The target is a repeat protein of the TIGR04076 family, from Alphaproteobacteria.

Target sequence: MTIPNRPPISDCEIHAVVTRSFHCANHIRVGETFVFDIEGRLLPHRSSANLCLGIVAKLQPALLLAQDRIAEGLHPISANFHTFDCFDTGIDHGGTGKVYVEMVLVDPRTGERVEPWPQSE

Starting nanobody, numbered sequentially along the chain: EVQLVESGGGLVQPGGSLTLSCAASGFTFRITNMAWYRQAPGKKRELVAFITYVGSTEYMDSVKGRFTISRDNAKNSVYLQMNSLRAEDTAVYYCAASLSVDRVDSWGQGTLVTVSS

Predicted starting complex, target first:
Amino acid sequence: MTIPNRPPISDCEIHAVVTRSFHCANHIRVGETFVFDIEGRLLPHRSSANLCLGIVAKLQPALLLAQDRIAEGLHPISANFHTFDCFDTGIDHGGTGKVYVEMVLVDPRTGERVEPWPQSE
Amino acid sequence: EVQLVESGGGLVQPGGSLTLSCAASGFTFRITNMAWYRQAPGKKRELVAFITYVGSTEYMDSVKGRFTISRDNAKNSVYLQMNSLRAEDTAVYYCAASLSVDRVDSWGQGTLVTVSS
């Protein structure tokens, strides 16, 4: 079964939304985002979070997975691999802070979160 | 034009419950973080609860376990369920559209909650 009205994937962005932040040394706050184009490039002008390689590097496997999923006609965001924490161990374990993100697909023209669609069978 | 319209405030006895509502318009609600703030007489406005557009939440310590923030993207609305109310919860409550927990883009006009014994 085909999904006749899903938005064009090429127009979408991938948003990694900060869902929790504990004493982050880079001052990343809950609600801030890292925004990527559908090809996995960070869009700094669309992003509100300070750049932090400790979290962005943890997203790279999900961005590669998204490319493979797109090539197969699937929703880019995996149900299993869409939440991440940063590289730091956190204050309680000798680190300097900790942030968590959740990844979603967004059509930036409408602001709609693009939800997973039924698979063709 | 951004509009945030709060409702549901009122007088309630200690231990009671209220549900605040905020109807939002004039912006893309589905990708906007939302919050409730409050301001008691003589005090600074303070964050009560925050909800991201992916649904994760954060609360001030004194309301954890008693208050629940939620959102309904189909109705462009955000809610605050307040249970086990105490006299110190008396304040004007403001709905906010936020970039982050520290950066508010827009405020509602507020709704008064009074908890009196």

All structures, and every verdict on whether a swap strengthened, weakened or maintained binding, were computed rather than measured.

## Trial 1: T28S

With T28S in CDR1, predicted binding was stronger. Serine, like threonine, only grazed the target's Thr110 and Gly111. Elsewhere, the binder's Tyr53 gained a backbone hydrogen bond to target Arg113, so the benefit may have been indirect. This design became the reference, the best so far and the base for further swaps.

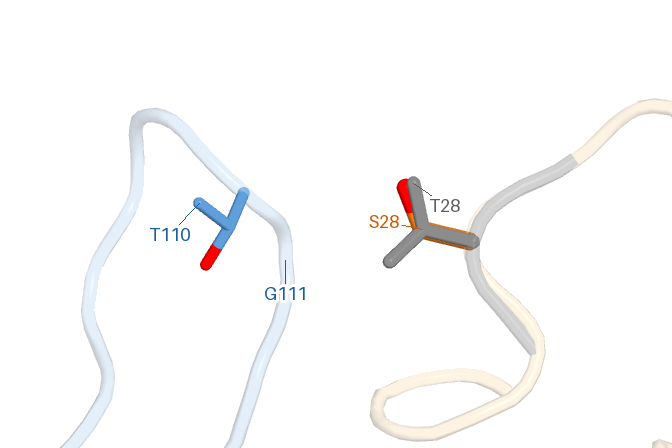
T28S, with the old side chain gray, the new one orange, and target Thr110 and Gly111 blue. The close-ups each come from a single predicted structure, whose polar contacts are dashed; the discussion ignores those that don't recur across predictions.

## Trial 2: Y53R, D102F

Pairing Y53R in CDR2 with D102F in CDR3 made predicted binding far weaker. Besides reaching Arg113, Tyr53 had hydrogen-bonded to the target's His15 and rested against its Val17 and Thr33. Asp102 had formed a salt bridge with target Arg29. The variant could not be placed reliably, leaving its new contacts unknown.

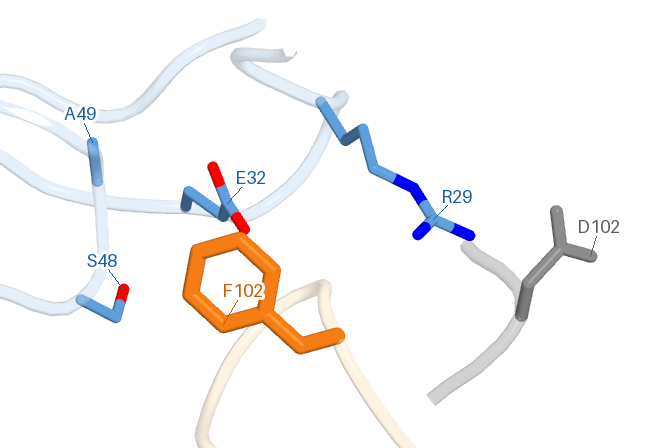
D102F overlaid on the reference pose, near target Arg29, Glu32 and Ser48.

## Trial 3: R30N, I31T

The CDR1 swaps R30N and I31T left predicted binding about the same and were not kept. Asn30 replaced arginine's salt bridge to target Glu112 with a hydrogen bond. Thr31 preserved isoleucine's packing against target Val106 and Gly111 and added a hydrogen bond to the Gly111 backbone. The salt bridge appeared replaceable.

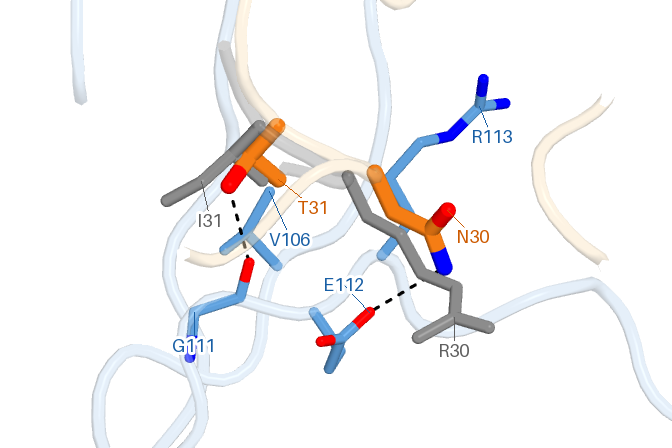
R30N and I31T beside target Val106, Gly111 and Glu112.

## Trial 4: S56M

S56M in CDR2 underperformed badly in silico. Ser56 had sat against target Thr19, and with methionine no dependable binding pose emerged. The longer side chain probably lacked room.

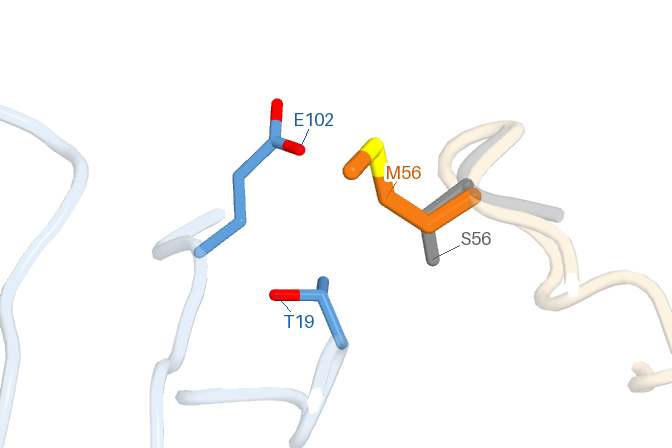
S56M near target Thr19 and Glu102.

## Trial 5: I31M, N33Y, E58Y, V101D

A variant carrying I31M, N33Y, E58Y and V101D, spread across all three CDRs, was expected to be a much weaker binder. Ile31 had touched target Val106 and Gly111, Asn33 had hydrogen-bonded to the backbone of target Gly31, and Glu58 and Val101 had leaned on target Val30. Extra bulk or charge around that loop may have interfered, but there was no trustworthy structure to check.

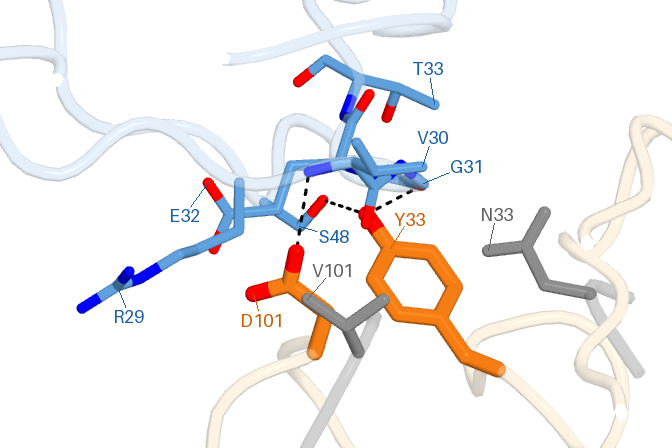
V101D and N33Y around target Arg29, Val30, Gly31 and Glu32.

## Trial 6: S100T

Predicted binding was weaker with S100T in CDR3. Serine had only brushed the target from Arg29 to Glu32, whereas threonine pressed against Glu32. Meanwhile, binder Asn33 lost its packing against target Gly31, and binder Val101 lost its backbone hydrogen bond with target Val30. One extra methyl group may have nudged these residues out of position.

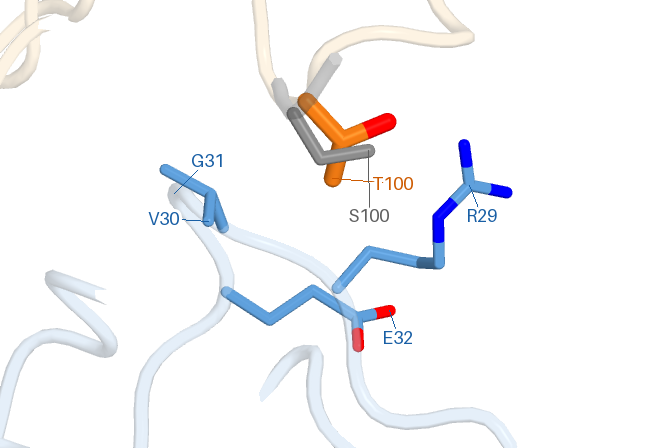
S100T alongside target Arg29 through Glu32.

## Trial 7: R30Y, I31V, F50M, D102S

Together, R30Y, I31V, F50M and D102S greatly underperformed in silico. They removed the charges that paired with target Glu112 and Arg29, shortened the side chain facing target Val106, and replaced the CDR2 aromatic ring lying against target Val30 and Gly31. The resulting pose was uncertain, and no single swap could be blamed.

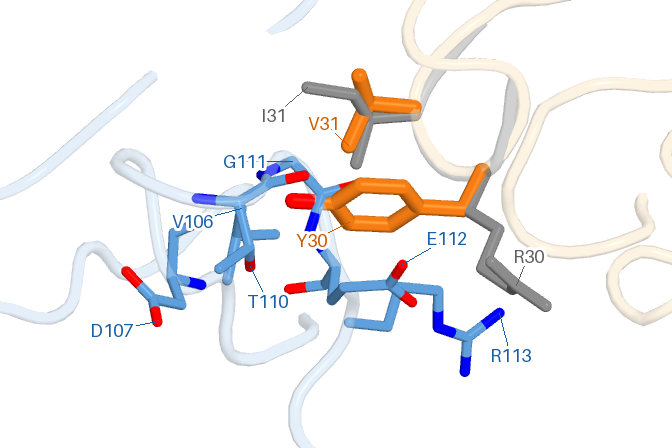
I31V and R30Y overlaid on the reference pose, near target Val106, Gly111 and Glu112.

## Trial 8: R30G, L99I

R30G in CDR1 with L99I in CDR3 outperformed the reference in silico. Glycine gave up the salt bridge to target Glu112, and the binder's Ile31 now packed against that glutamate. Ile99, like leucine, only skimmed the target. Removing the long arginine may have let CDR1 settle better, though neither swap was tested alone. Both entered the reference.

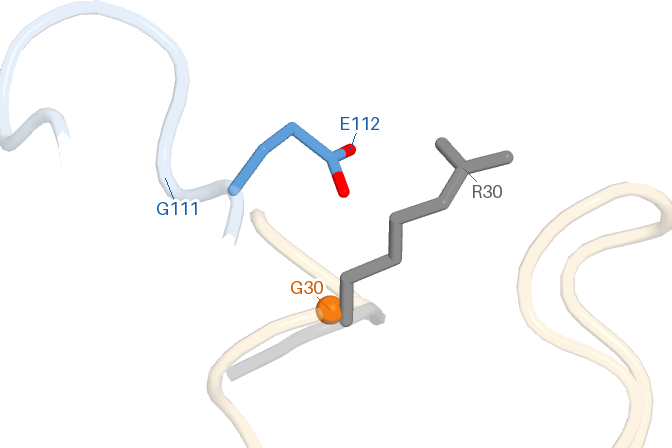
R30G beside target Gly111 and Glu112.

## Trial 9: G55D, S98A, V101T, D102T

With G55D, S98A, V101T and D102T, the design was expected to be a stronger binder, and it became the reference. In CDR2, Asp55 formed a salt bridge with target Arg113 where glycine had made no lasting contact, a plausible but unisolated source of the gain.

In CDR3, position 98 stayed off the target. Thr101, similar in shape to valine, kept the packing and backbone hydrogen bond with target Val30. Thr102 still lay against target Arg29, without the salt bridge.

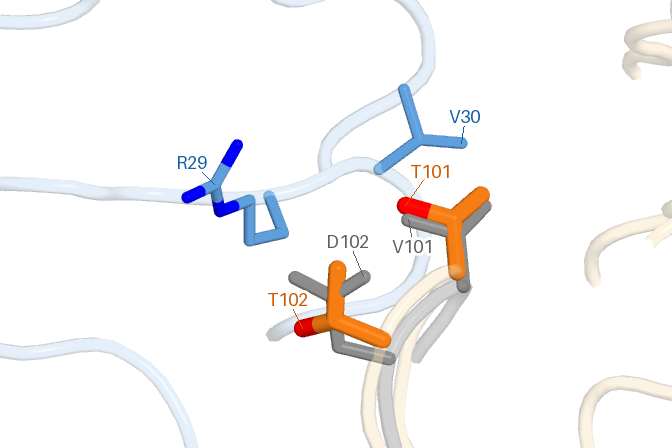
V101T and D102T next to target Arg29 and Val30.

## Trial 10: N33W

N33W in CDR1 made predicted binding far weaker. Asparagine had nestled against target Gly31 and hydrogen-bonded to its backbone. Tryptophan yielded no reliable complex, suggesting that its large ring could not reproduce this close polar fit.

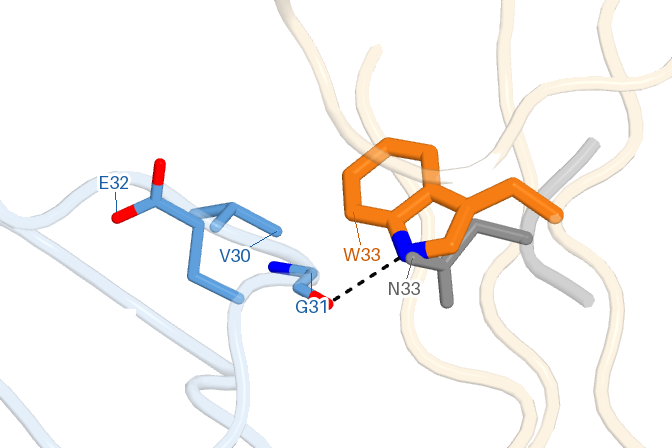
N33W near target Val30, Gly31 and Glu32.

## Trial 11: I31T, T52L, S100N, T101V

The combination of I31T, T52L, S100N and T101V underperformed by a wide margin in silico. Thr31 added hydrogen bonds to target Gly111, and Asn100 bonded to target Glu32. However, position 52 left target Val17 for Thr19, Val30 and Gly31, while Val101 lost hold of the target. The binder's Asn33, Phe50 and Glu58 also lost packing there. The larger Leu52 or Asn100 may have displaced these neighbors, outweighing the new bonds.

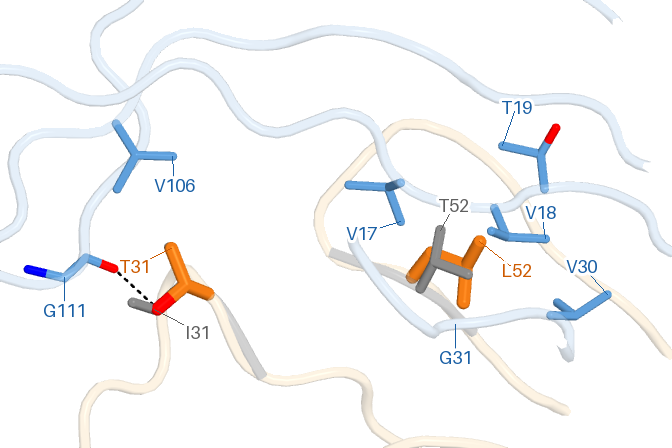
I31T and T52L with target Val17, Thr19, Val30, Gly31, Val106 and Gly111.

## Trial 12: S28R, D55R, S56M, T101F

Predicted binding was much weaker after S28R, D55R, S56M and T101F, and no convincing pose was found. Arg55 put a positive charge where aspartate had paired with target Arg113. The other swaps enlarged small residues that had touched target Gly111, Thr19 and Val30. S56M had already been damaging alone, so the cost of the rest was unclear.

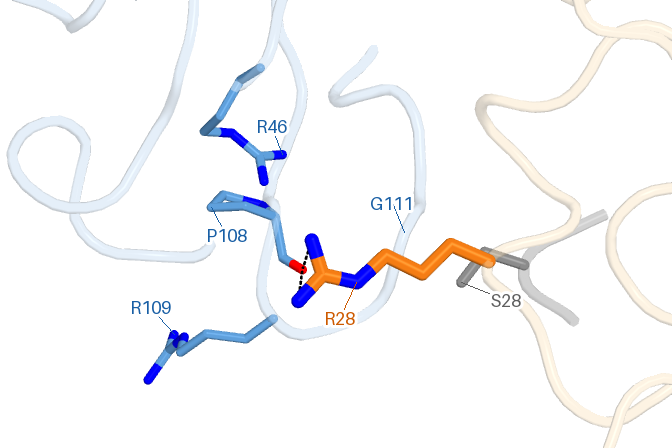
S28R near target Arg46, Pro108, Arg109 and Gly111.

## Trial 13: S28T, D105S

S28T with D105S was expected to be a weaker binder. Position 28 still touched target Gly111, and position 105 in CDR3 had no stable contact either way. Binder Ile31 gained a backbone hydrogen bond with Gly111 but stopped packing against target Glu112, while binder Glu58 lost target Val30. The result fit the earlier preference for Ser28, although D105S may have contributed.

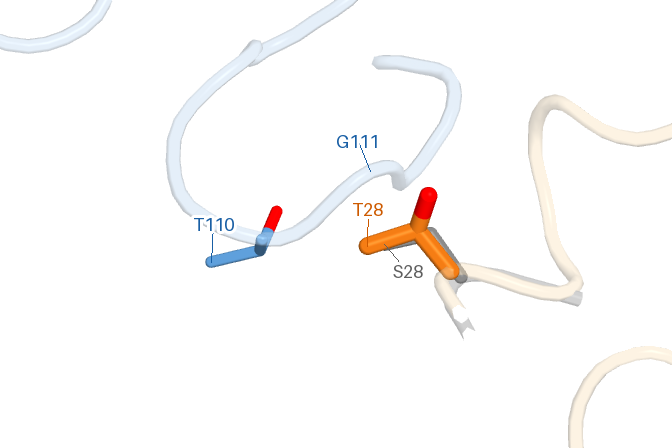
S28T beside target Thr110 and Gly111.

## Trial 14: S100Y

S100Y sharply underperformed in silico. Tyrosine kept serine's contact with target Glu32 and also reached Arg29, but the backbone hydrogen bond between binder Thr101 and target Val30 disappeared. As with threonine, added bulk at position 100 seemed to pry the backbones apart.

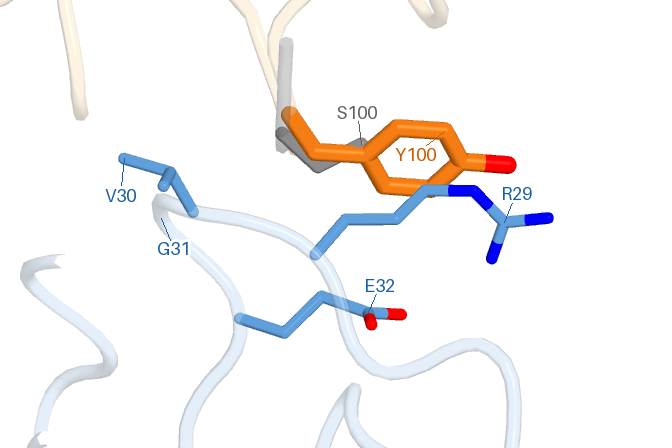
S100Y alongside target Arg29 through Glu32.

## Trial 15: S56A, T101V

S56A with T101V roughly matched the reference in silico and was not carried forward. Ala56 still met target Thr19, and Val101 retained the packing and backbone hydrogen bond with target Val30. Size and shape apparently mattered more than either hydroxyl group.

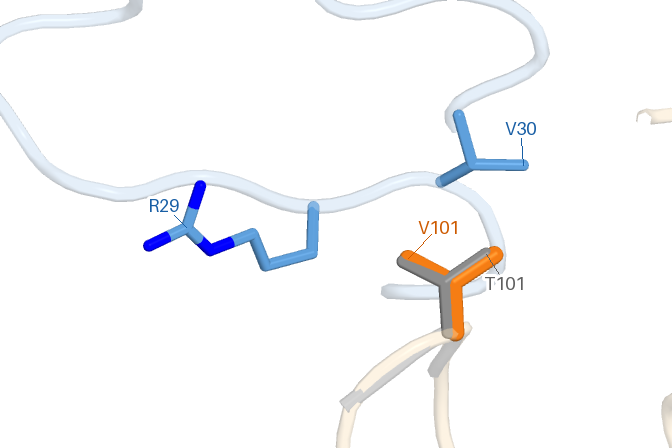
T101V next to target Arg29 and Val30.

## Trial 16: S28T, G30R, N33S, T52S

Predicted binding was far weaker with S28T, G30R, N33S and T52S. The first two restored starting residues near target Gly111. The others shortened side chains that had engaged target Gly31 and Val17, perhaps leaving them out of reach. The modelled complex was too uncertain to confirm this.

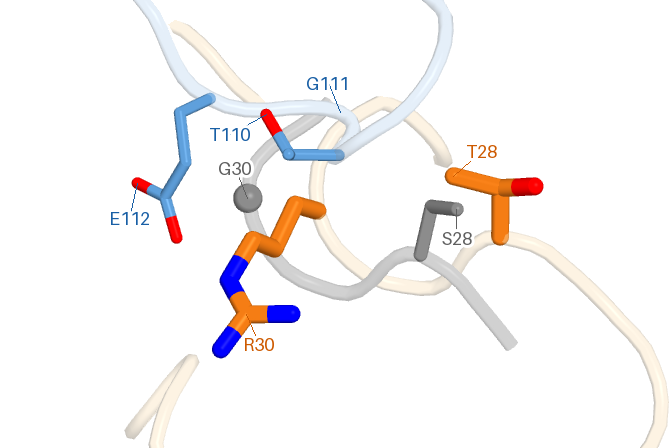
G30R and S28T near target Thr110, Gly111 and Glu112.

## What this target wants

The best design came from trial 9 and was expected to be a far stronger binder than the start. It carried T28S, R30G, G55D, S98A, L99I, V101T and D102T, and its interface was modelled with confidence.

Final sequence: EVQLVESGGGLVQPGGSLTLSCAASGFSFGITNMAWYRQAPGKKRELVAFITYVDSTEYMDSVKGRFTISRDNAKNSVYLQMNSLRAEDTAVYYCAAAISTTRVDSWGQGTLVTVSS

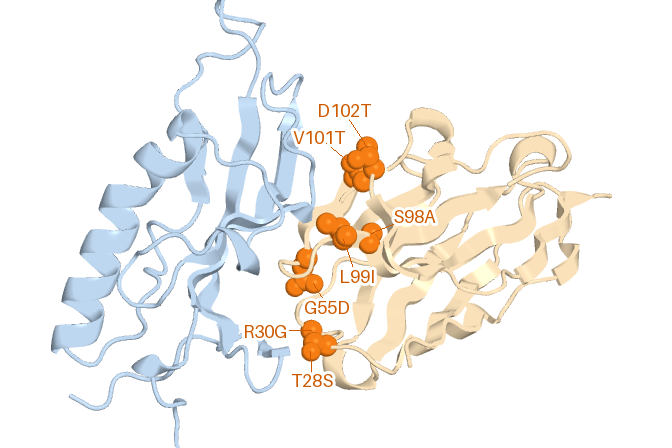
The final complex, with the target pale blue, the binder pale orange, and side chains changed from the start as orange spheres.

The predictions favored a close fit around the target's Val30 and Gly31. On the binder, that meant Asn33 for backbone hydrogen bonding, Phe50 and Glu58 for packing, threonine or valine at 101, and a small serine at 100. Nearby, binder Arg103 paired with target Glu32.

Along the target's strands, the favored CDR2 placed Thr52, Tyr53 and Val54 around target Val17, a negative Asp55 opposite target Arg113, and serine or alanine at 56. In CDR1, small residues at 28 and 30 accompanied a hydrophobic Ile31 against target Val106.

The starting salt bridges from binder positions 30 and 102 appeared dispensable. The predictions argued most clearly against added bulk at 33, 56 and 100, and against gaining contacts at the expense of the backbone hydrogen bond with target Val30.